# Side-Chain Swaps in a Minibinder Against an Acyltransferase

The target was an acyltransferase from Enterobacteriaceae.

Target sequence: MKTVFAVGSHNEIYELIRSELVTEGRQLLWRSRGLRLLHIVIGILVHRRDNYSVNLDYNMIKQTLKLNNIKQLITMEIPQTYKYDLEQYVKSLPVGNEDLVHTNVIGPFLKCYKFL

Starting binder sequence: SISIEDFKKFLNEKELEKLKKVVEEILKEVDKEYAEVEKQLKKAKNQKELQKVFDRLDKMLDRGLKRIKKEFKNVKYPKLVAALFILYLIDHLN

The predicted pose of the binder on its target:
């Protein structure tokens, strides 16, 4: 139920969501990139839950994965490895089509209703 | 990251030398095709066009995987070689 989001570790929450979204080899590059985003976002939100009593649920994860919010995270005080990976991801998006490609990358997470 | 040396766990020295040659050939095709995929991503106007570009990339990766499976079907750990190769290829493109 929602208990894993309330008390689960970064990896426990990540692996739970990942296990629902693994597919049979389609779009492997983009899925790898989407999973990296998911891992980083969960890490940041678990930190906020544990240190600032910010509630964590799946809807918050989906909202934080939106492109504007990913770009905002880059400007914030987060681990440098996360910042570098987010910057490389944004750079990988095709100029002029960033939102179209990004929406496809996070689409599986947006379409997953299991955790709501 | 994954290097060719990581395959030593599953391949003897002769098989590893063959892998180096086969991978070099696959990467030449992959790098050329990926450059075209990037151009097409910039031109895609909707999700339907985008899906066709992603399908092109998937087909290219599948050709590389099929070649690895064919060339290394008789090794001790063929499924592990194929699985590690896919991870290697994704790492290469990232």
């Amino acid at each position: 139920m929602k208990t894993v989001f309330a008390v689960g570790s970064h990896n426990e929450i990540y692996e739970l969501i990942r296990s629902e979204l693994v597919t049979e080899g389609r779009q492997l590059l983009w899925r790898s990139r989407g999973l990296r985003l998911l891992h980083i976002v969960i890490g940041i939100l678990v930190h906020r839950r544990d240190n600032y009593s910010v509630n964590l649920d799946y809807n918050m994860i989906k909202q934080t994965l939106k492109l504007n919010n990913i770009k905002q995270l880059i400007t914030m005080e987060i681990p440098q490895t996360y910042k570098y990976d987010l910057e490389q991801y944004v750079k990988s998006l095709p100029v002029g089509n960033e939102d179209l490609v990004h929406t496809n990358v996070i689409g599986p997470f947006l379409k997953c209703y299991k955790f709501l | 990251s994954i290097s060719i040396e990581d395959f030593k766990k599953f391949l003897n020295e002769k098989e590893l030398e063959k892998l180096k040659k086969v991978v070099e050939e696959i990467l030449k095709e992959v790098d050329k095709e990926y450059a075209e995929v990037e151009k097409q991503l910039k031109k895609a106007k909707n999700q339907k066009e985008l899906q066709k570009v992603f399908d092109r990339l998937d087909k290219m990766l599948d050709r590389g995987l099929k070649r690895i499976k064919k060339e290394f079907k008789n090794v001790k750990y063929p499924k592990l070689v194929a699985a590690l190769f896919i991870l290697y290829l994704i790492d290469h493109l990232n």

All structures and binding effects described here were inferred by computation, not measured.

## Y34S

When Y34S was modeled, the complex with the target was severely destabilized. In the binder's second helix, Y34 had rested against target L29 and hydrogen-bonded to target R33. With serine there, the binder could not be placed reliably, probably because so short a side chain could not cover the surface that an aromatic ring did. The starting design remained the incumbent.

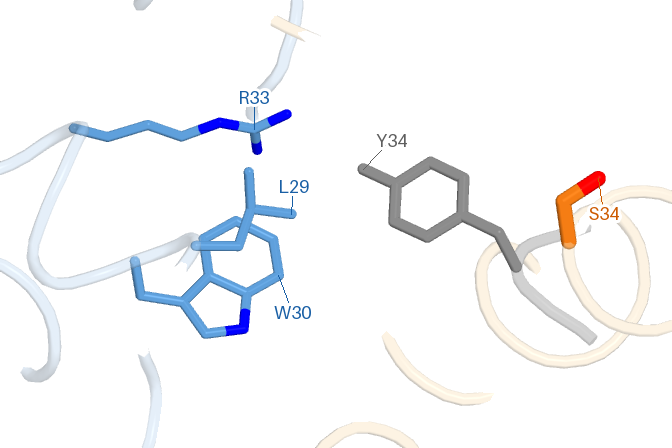
Y34S overlaid on the earlier pose beside target L29, W30 and R33, with the old side chain gray, the new one orange and target residues blue. Here and below, any dashes link polar atoms that lie close in one sampled model; a bond that most other predictions lack is treated as absent in the text.

## L50A

The L50A swap greatly compromised predicted affinity. From the binder's third helix, L50 had nestled against target L100, V101 and N104, whereas the mutant had no dependable binding mode. Alanine suits a helix well, so the likelier problem was the loss of leucine's close hydrophobic fit. Leucine was retained.

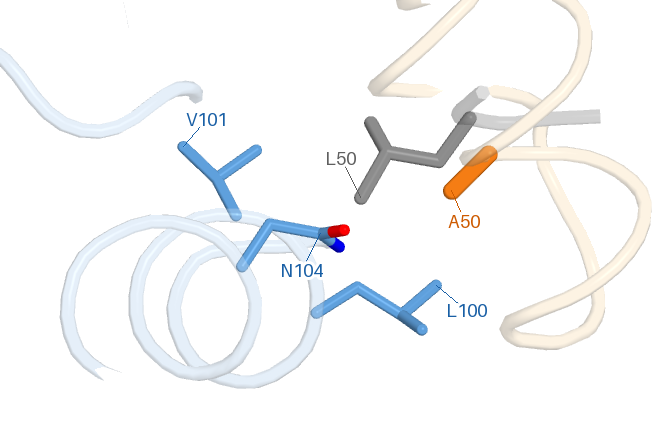
L50A with target L100, V101 and N104.

## Q51H

The Q51H mutant was predicted to bind more tightly than the incumbent. Glutamine, in the binder's third helix, had hydrogen-bonded to target Q27, and histidine bonded to target N104 instead. Binder K42 lost its backbone hydrogen bond to target N97, and binder D55 its salt bridge with target R26. A ring presenting a polar group to N104 apparently outweighed those losses, and Q51H was carried forward.

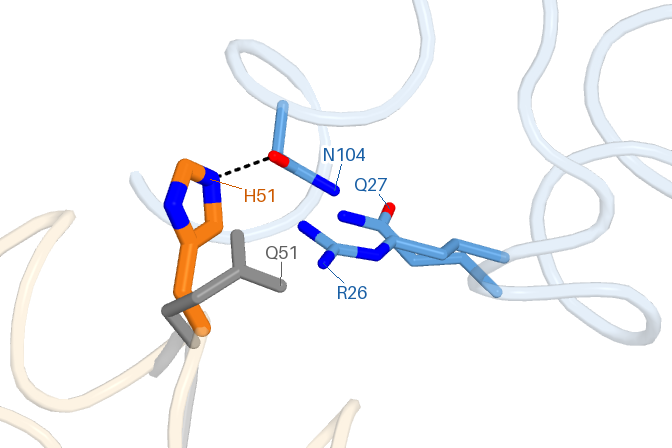
Q51H with target R26, Q27 and N104.

## K43R

Of the incumbent and the K43R mutant, neither was clearly the better predicted binder. Lysine and arginine alike only grazed target N97 from the binder's second helix. The swap preserved the positive charge and added no interaction, which plausibly explained the tie. Lysine stayed.

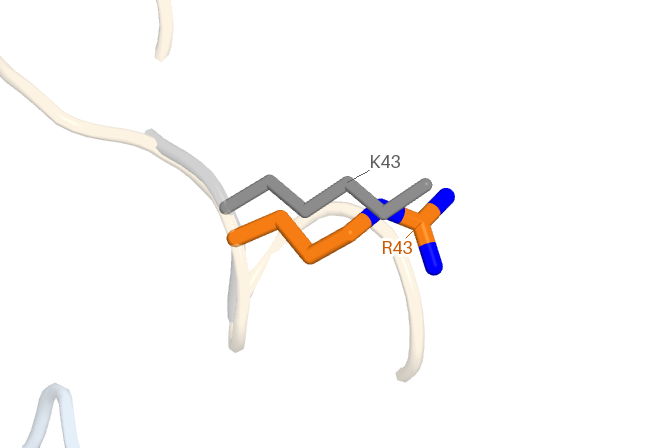
K43R, with no target residue near enough to draw.

## A44V

A44V, in the loop between the binder's second and third helices, favored binding in the model. Valine kept alanine's backbone hydrogen bond to target N97, and the gains appeared elsewhere. Binder K42 recovered its own backbone bond to N97, binder L57 met target W30, and binder N94 hydrogen-bonded to target S32. The branched side chain may have steadied the loop and adjusted how the binder sat. A44V joined Q51H in the incumbent.

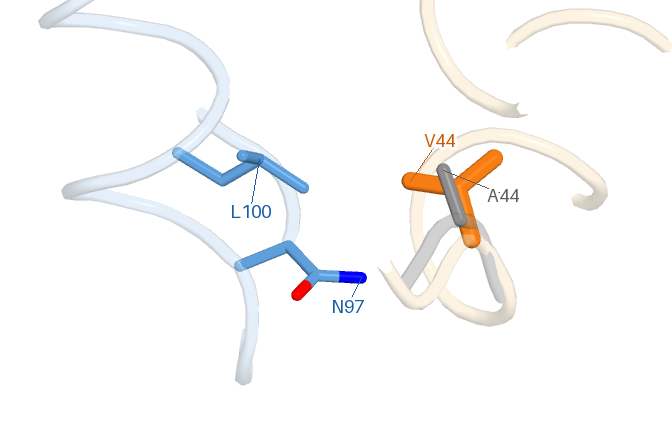
A44V with target N97 and L100.

## Y34W

When Y34W was modeled, the complex was stabilized. Tryptophan gave up tyrosine's hydrogen bond to target R33 but lay against both L29 and W30 of the target. Together with the serine result, this suggested that broad aromatic packing mattered more here than a hydroxyl group. The mutant became the incumbent.

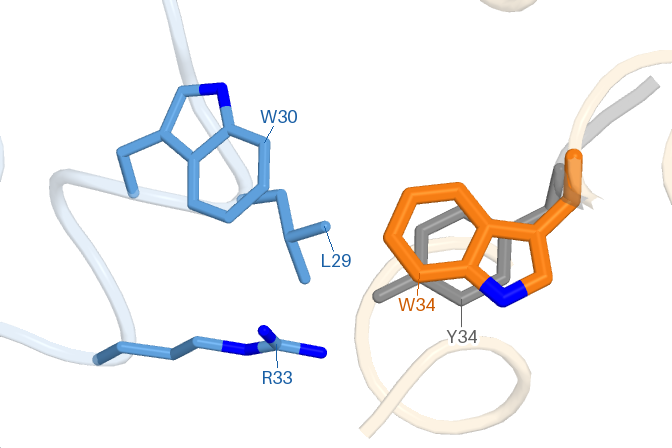
Y34W with target L29, W30 and R33.

## E24K

The E24K swap left predicted affinity essentially intact. Neither glutamate nor lysine at this site in the binder's second helix made lasting contact with the target, which was probably why even a charge reversal was tolerated. The swap was not adopted.

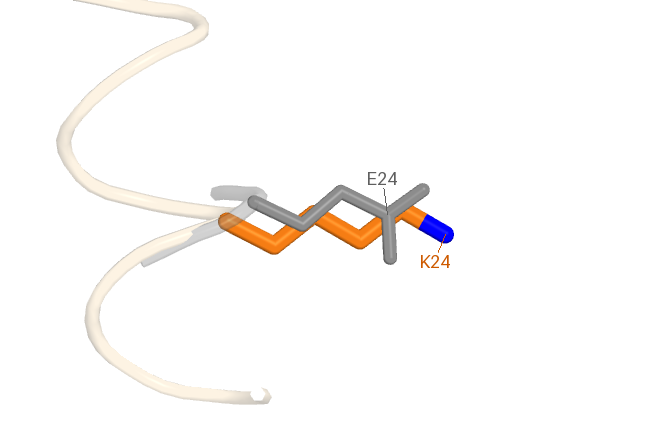
E24K, with no target residue close enough to show.

## Q47N

The Q47N mutant was expected to bind more loosely than the incumbent. Q47, in the binder's third helix, had leaned on target L100. Asparagine, shorter by one methylene group, lost that contact and hydrogen-bonded to target N104. Polar groups must shed water to pair with each other, so the new bond may have repaid too little of the lost packing. Glutamine was kept.

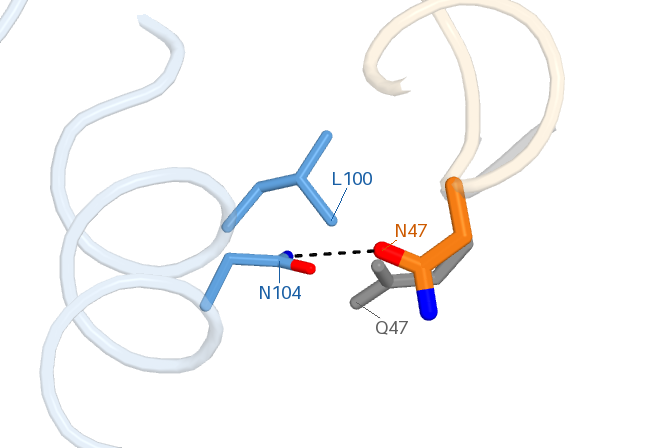
Q47N with target L100 and N104.

## L93H

Between the incumbent and the L93H mutant, the better predicted binder was the incumbent, by a wide margin. L93, in the binder's fourth helix, had pressed against target L29 and made a backbone hydrogen bond to target R33. The mutant yielded no trustworthy arrangement of the complex and was discarded. A polar imidazole was presumably a poor partner for the aliphatic L29.

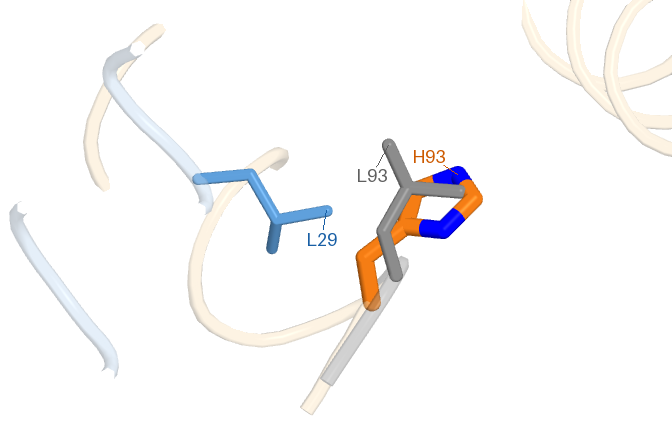
L93H overlaid on the earlier pose beside target L29.

## V53I

V53I, within the binder's third helix, disfavored binding in the prediction. Neither side chain touched the target consistently. Elsewhere, binder V44 gained packing against target N97 and L100, while binder K42 parted from target P94. The extra carbon may have nudged the binder's helices, but the contacts did not clearly explain the decline. Valine remained.

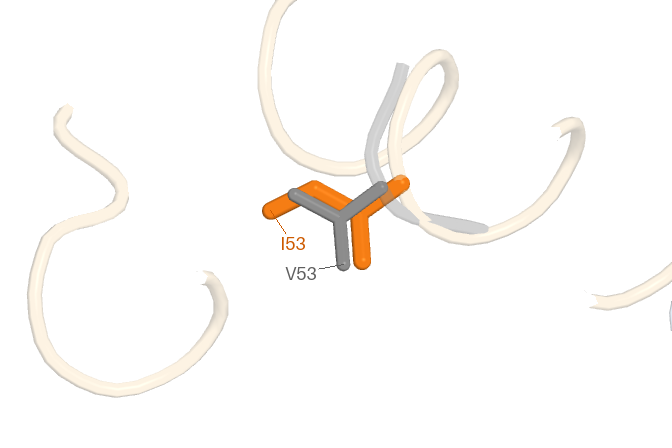
V53I, with no target residue within drawing range.

## L57Y

Modeling L57Y left the complex strongly destabilized. L57, in the binder's third helix, had fitted against target L29 and W30, the same pair engaged by binder W34. No reliable placement emerged with tyrosine, whose long, rigid side chain probably overcrowded this shared space. The incumbent stood.

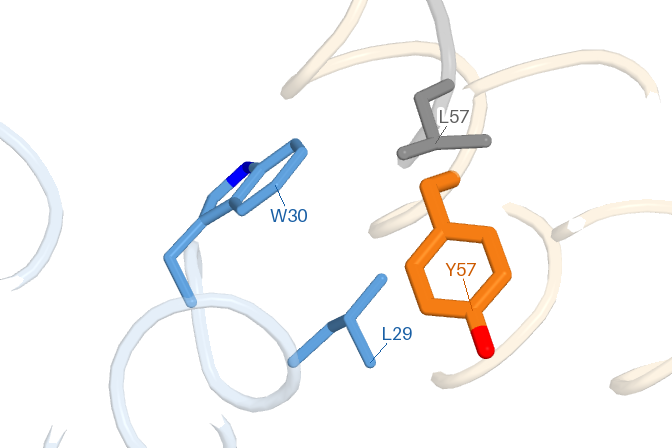
L57Y with target L29 and W30.

## H51Y

The H51Y swap had little effect on computed affinity. Tyrosine preserved the hydrogen bond to target N104, suggesting that either polar ring could serve. Binder D58 gained a salt bridge with target R26, while binder Q47 and L50 lost their respective contacts with target L100 and V101. These changes may have offset one another, and histidine stayed.

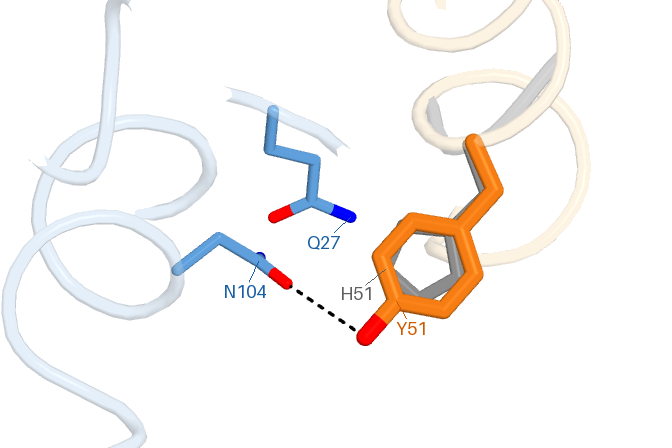
H51Y with target Q27 and N104.

## L50Y

The L50Y mutant was predicted to bind far more loosely than the incumbent. Where leucine had sat against target L100, V101 and N104, tyrosine left the binder without a credible docked position. Since alanine had also fared badly, the site appeared to require a particular size and shape, which a medium aliphatic side chain supplied. Leucine again stayed.

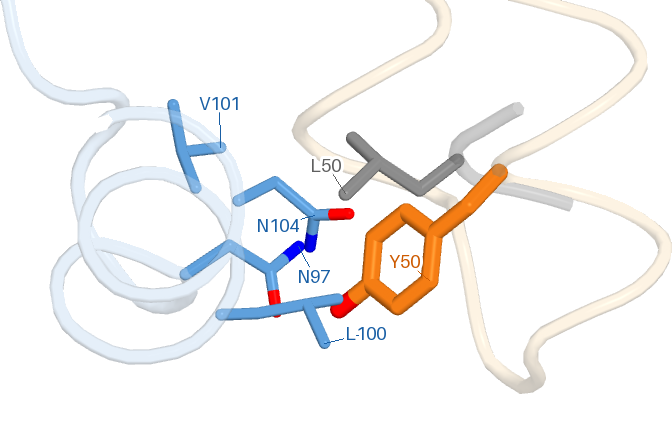
L50Y overlaid on the earlier pose beside target N97, L100, V101 and N104.

## N94S

Of the incumbent and the N94S mutant, the incumbent was much the stronger predicted binder. The binder's C-terminal asparagine had hydrogen-bonded to target R33, whereas serine turned to target R36. Binder W34 also lost contact with target W30, and binder K42 with target P94. The change of partner may have shifted the binder enough to loosen distant packing. Asparagine was retained.

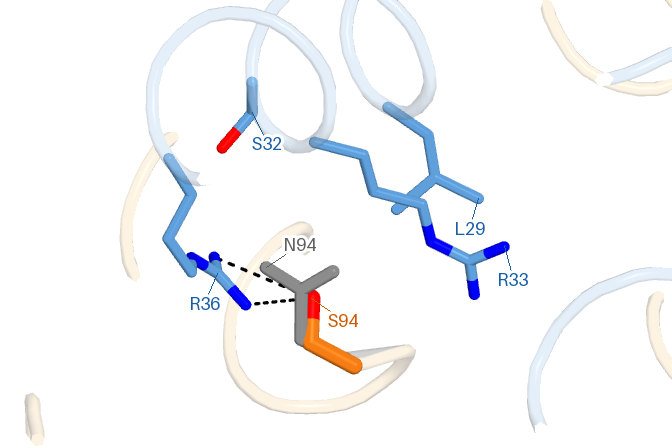
N94S with target L29, S32, R33 and R36.

## K43N

K43N, at the edge of the binding region, disfavored binding in the model. Like lysine, asparagine merely brushed target N97, so the contacts offered no explanation. Arginine had been tolerated, which hinted that positive charge or helix preference mattered, since asparagine is neutral and a weaker helix former. The incumbent was unchanged.

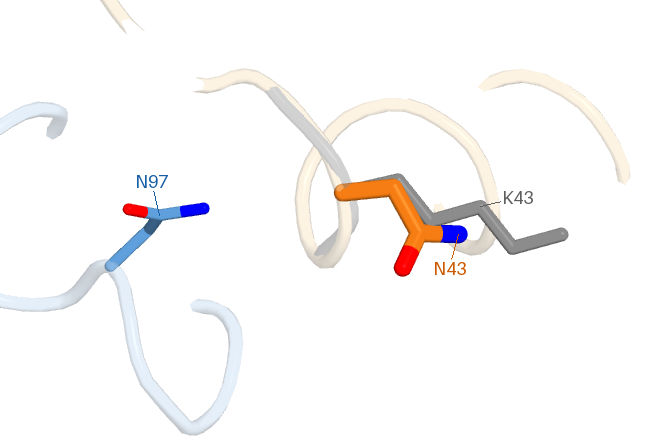
K43N with target N97.

## L57V

When L57V was modeled, the complex became more stable. Valine kept leucine's contact with target W30 but no longer reached target L29, and binder L41 also lost contact with W30. These losses did not by themselves explain the gain. Given the poor showing of tyrosine, a smaller side chain may have eased crowding near binder W34. L57V was carried forward.

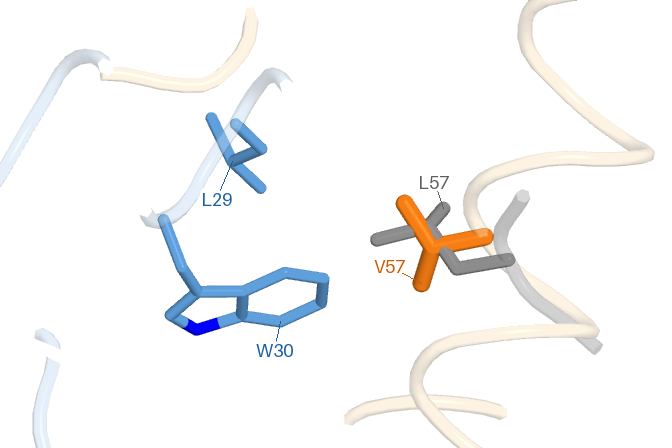
L57V with target L29 and W30.

## Q51H+A44V+Y34W+L57V

The best design overall carried Q51H+A44V+Y34W+L57V. It was predicted to bind far better than the starting design, and its interface was modeled with confidence.

Final binder sequence: SISIEDFKKFLNEKELEKLKKVVEEILKEVDKEWAEVEKQLKKVKNQKELHKVFDRVDKMLDRGLKRIKKEFKNVKYPKLVAALFILYLIDHLN

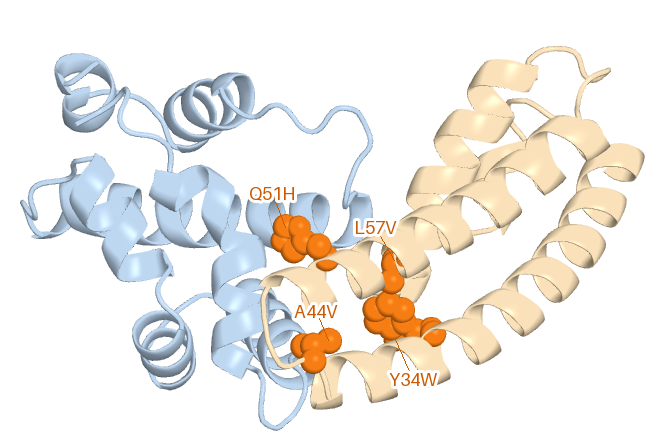
The whole final complex, with the target pale blue, the binder pale orange and the side chains that differ from the start as orange spheres.

## What the predictions favored

The predictions favored a well-fitted hydrophobic cover for the target's helical L28, L29 and W30. On the binder, this meant a large aromatic at position 34, where tryptophan did best, a compact valine at 57 and leucine at 93. Binder F54 and I90 also packed in this region but were never varied.

Against target L100, V101 and N104, the preferred binder residues were leucine at 50, glutamine over asparagine at 47, and a hydrogen-bonding ring, histidine or tyrosine, at 51. Nearby, binder residues 41, 42 and 44 held target N97 through backbone hydrogen bonds, with valine preferred to alanine at 44. Binder N94 bonded to target R33, and the acidic binder residues D55 and D58, also never varied, met target R26.

The costliest predicted changes to the binder were small side chains at 34 or 50, tyrosine at 50 or 57, histidine at 93 and serine at 94. Isoleucine at 53 and asparagine at 43 were also disfavored despite having little or no target contact. Overall, the predictions favored side chains matched in size and polarity to their sites, and added contacts alone did not ensure a better design.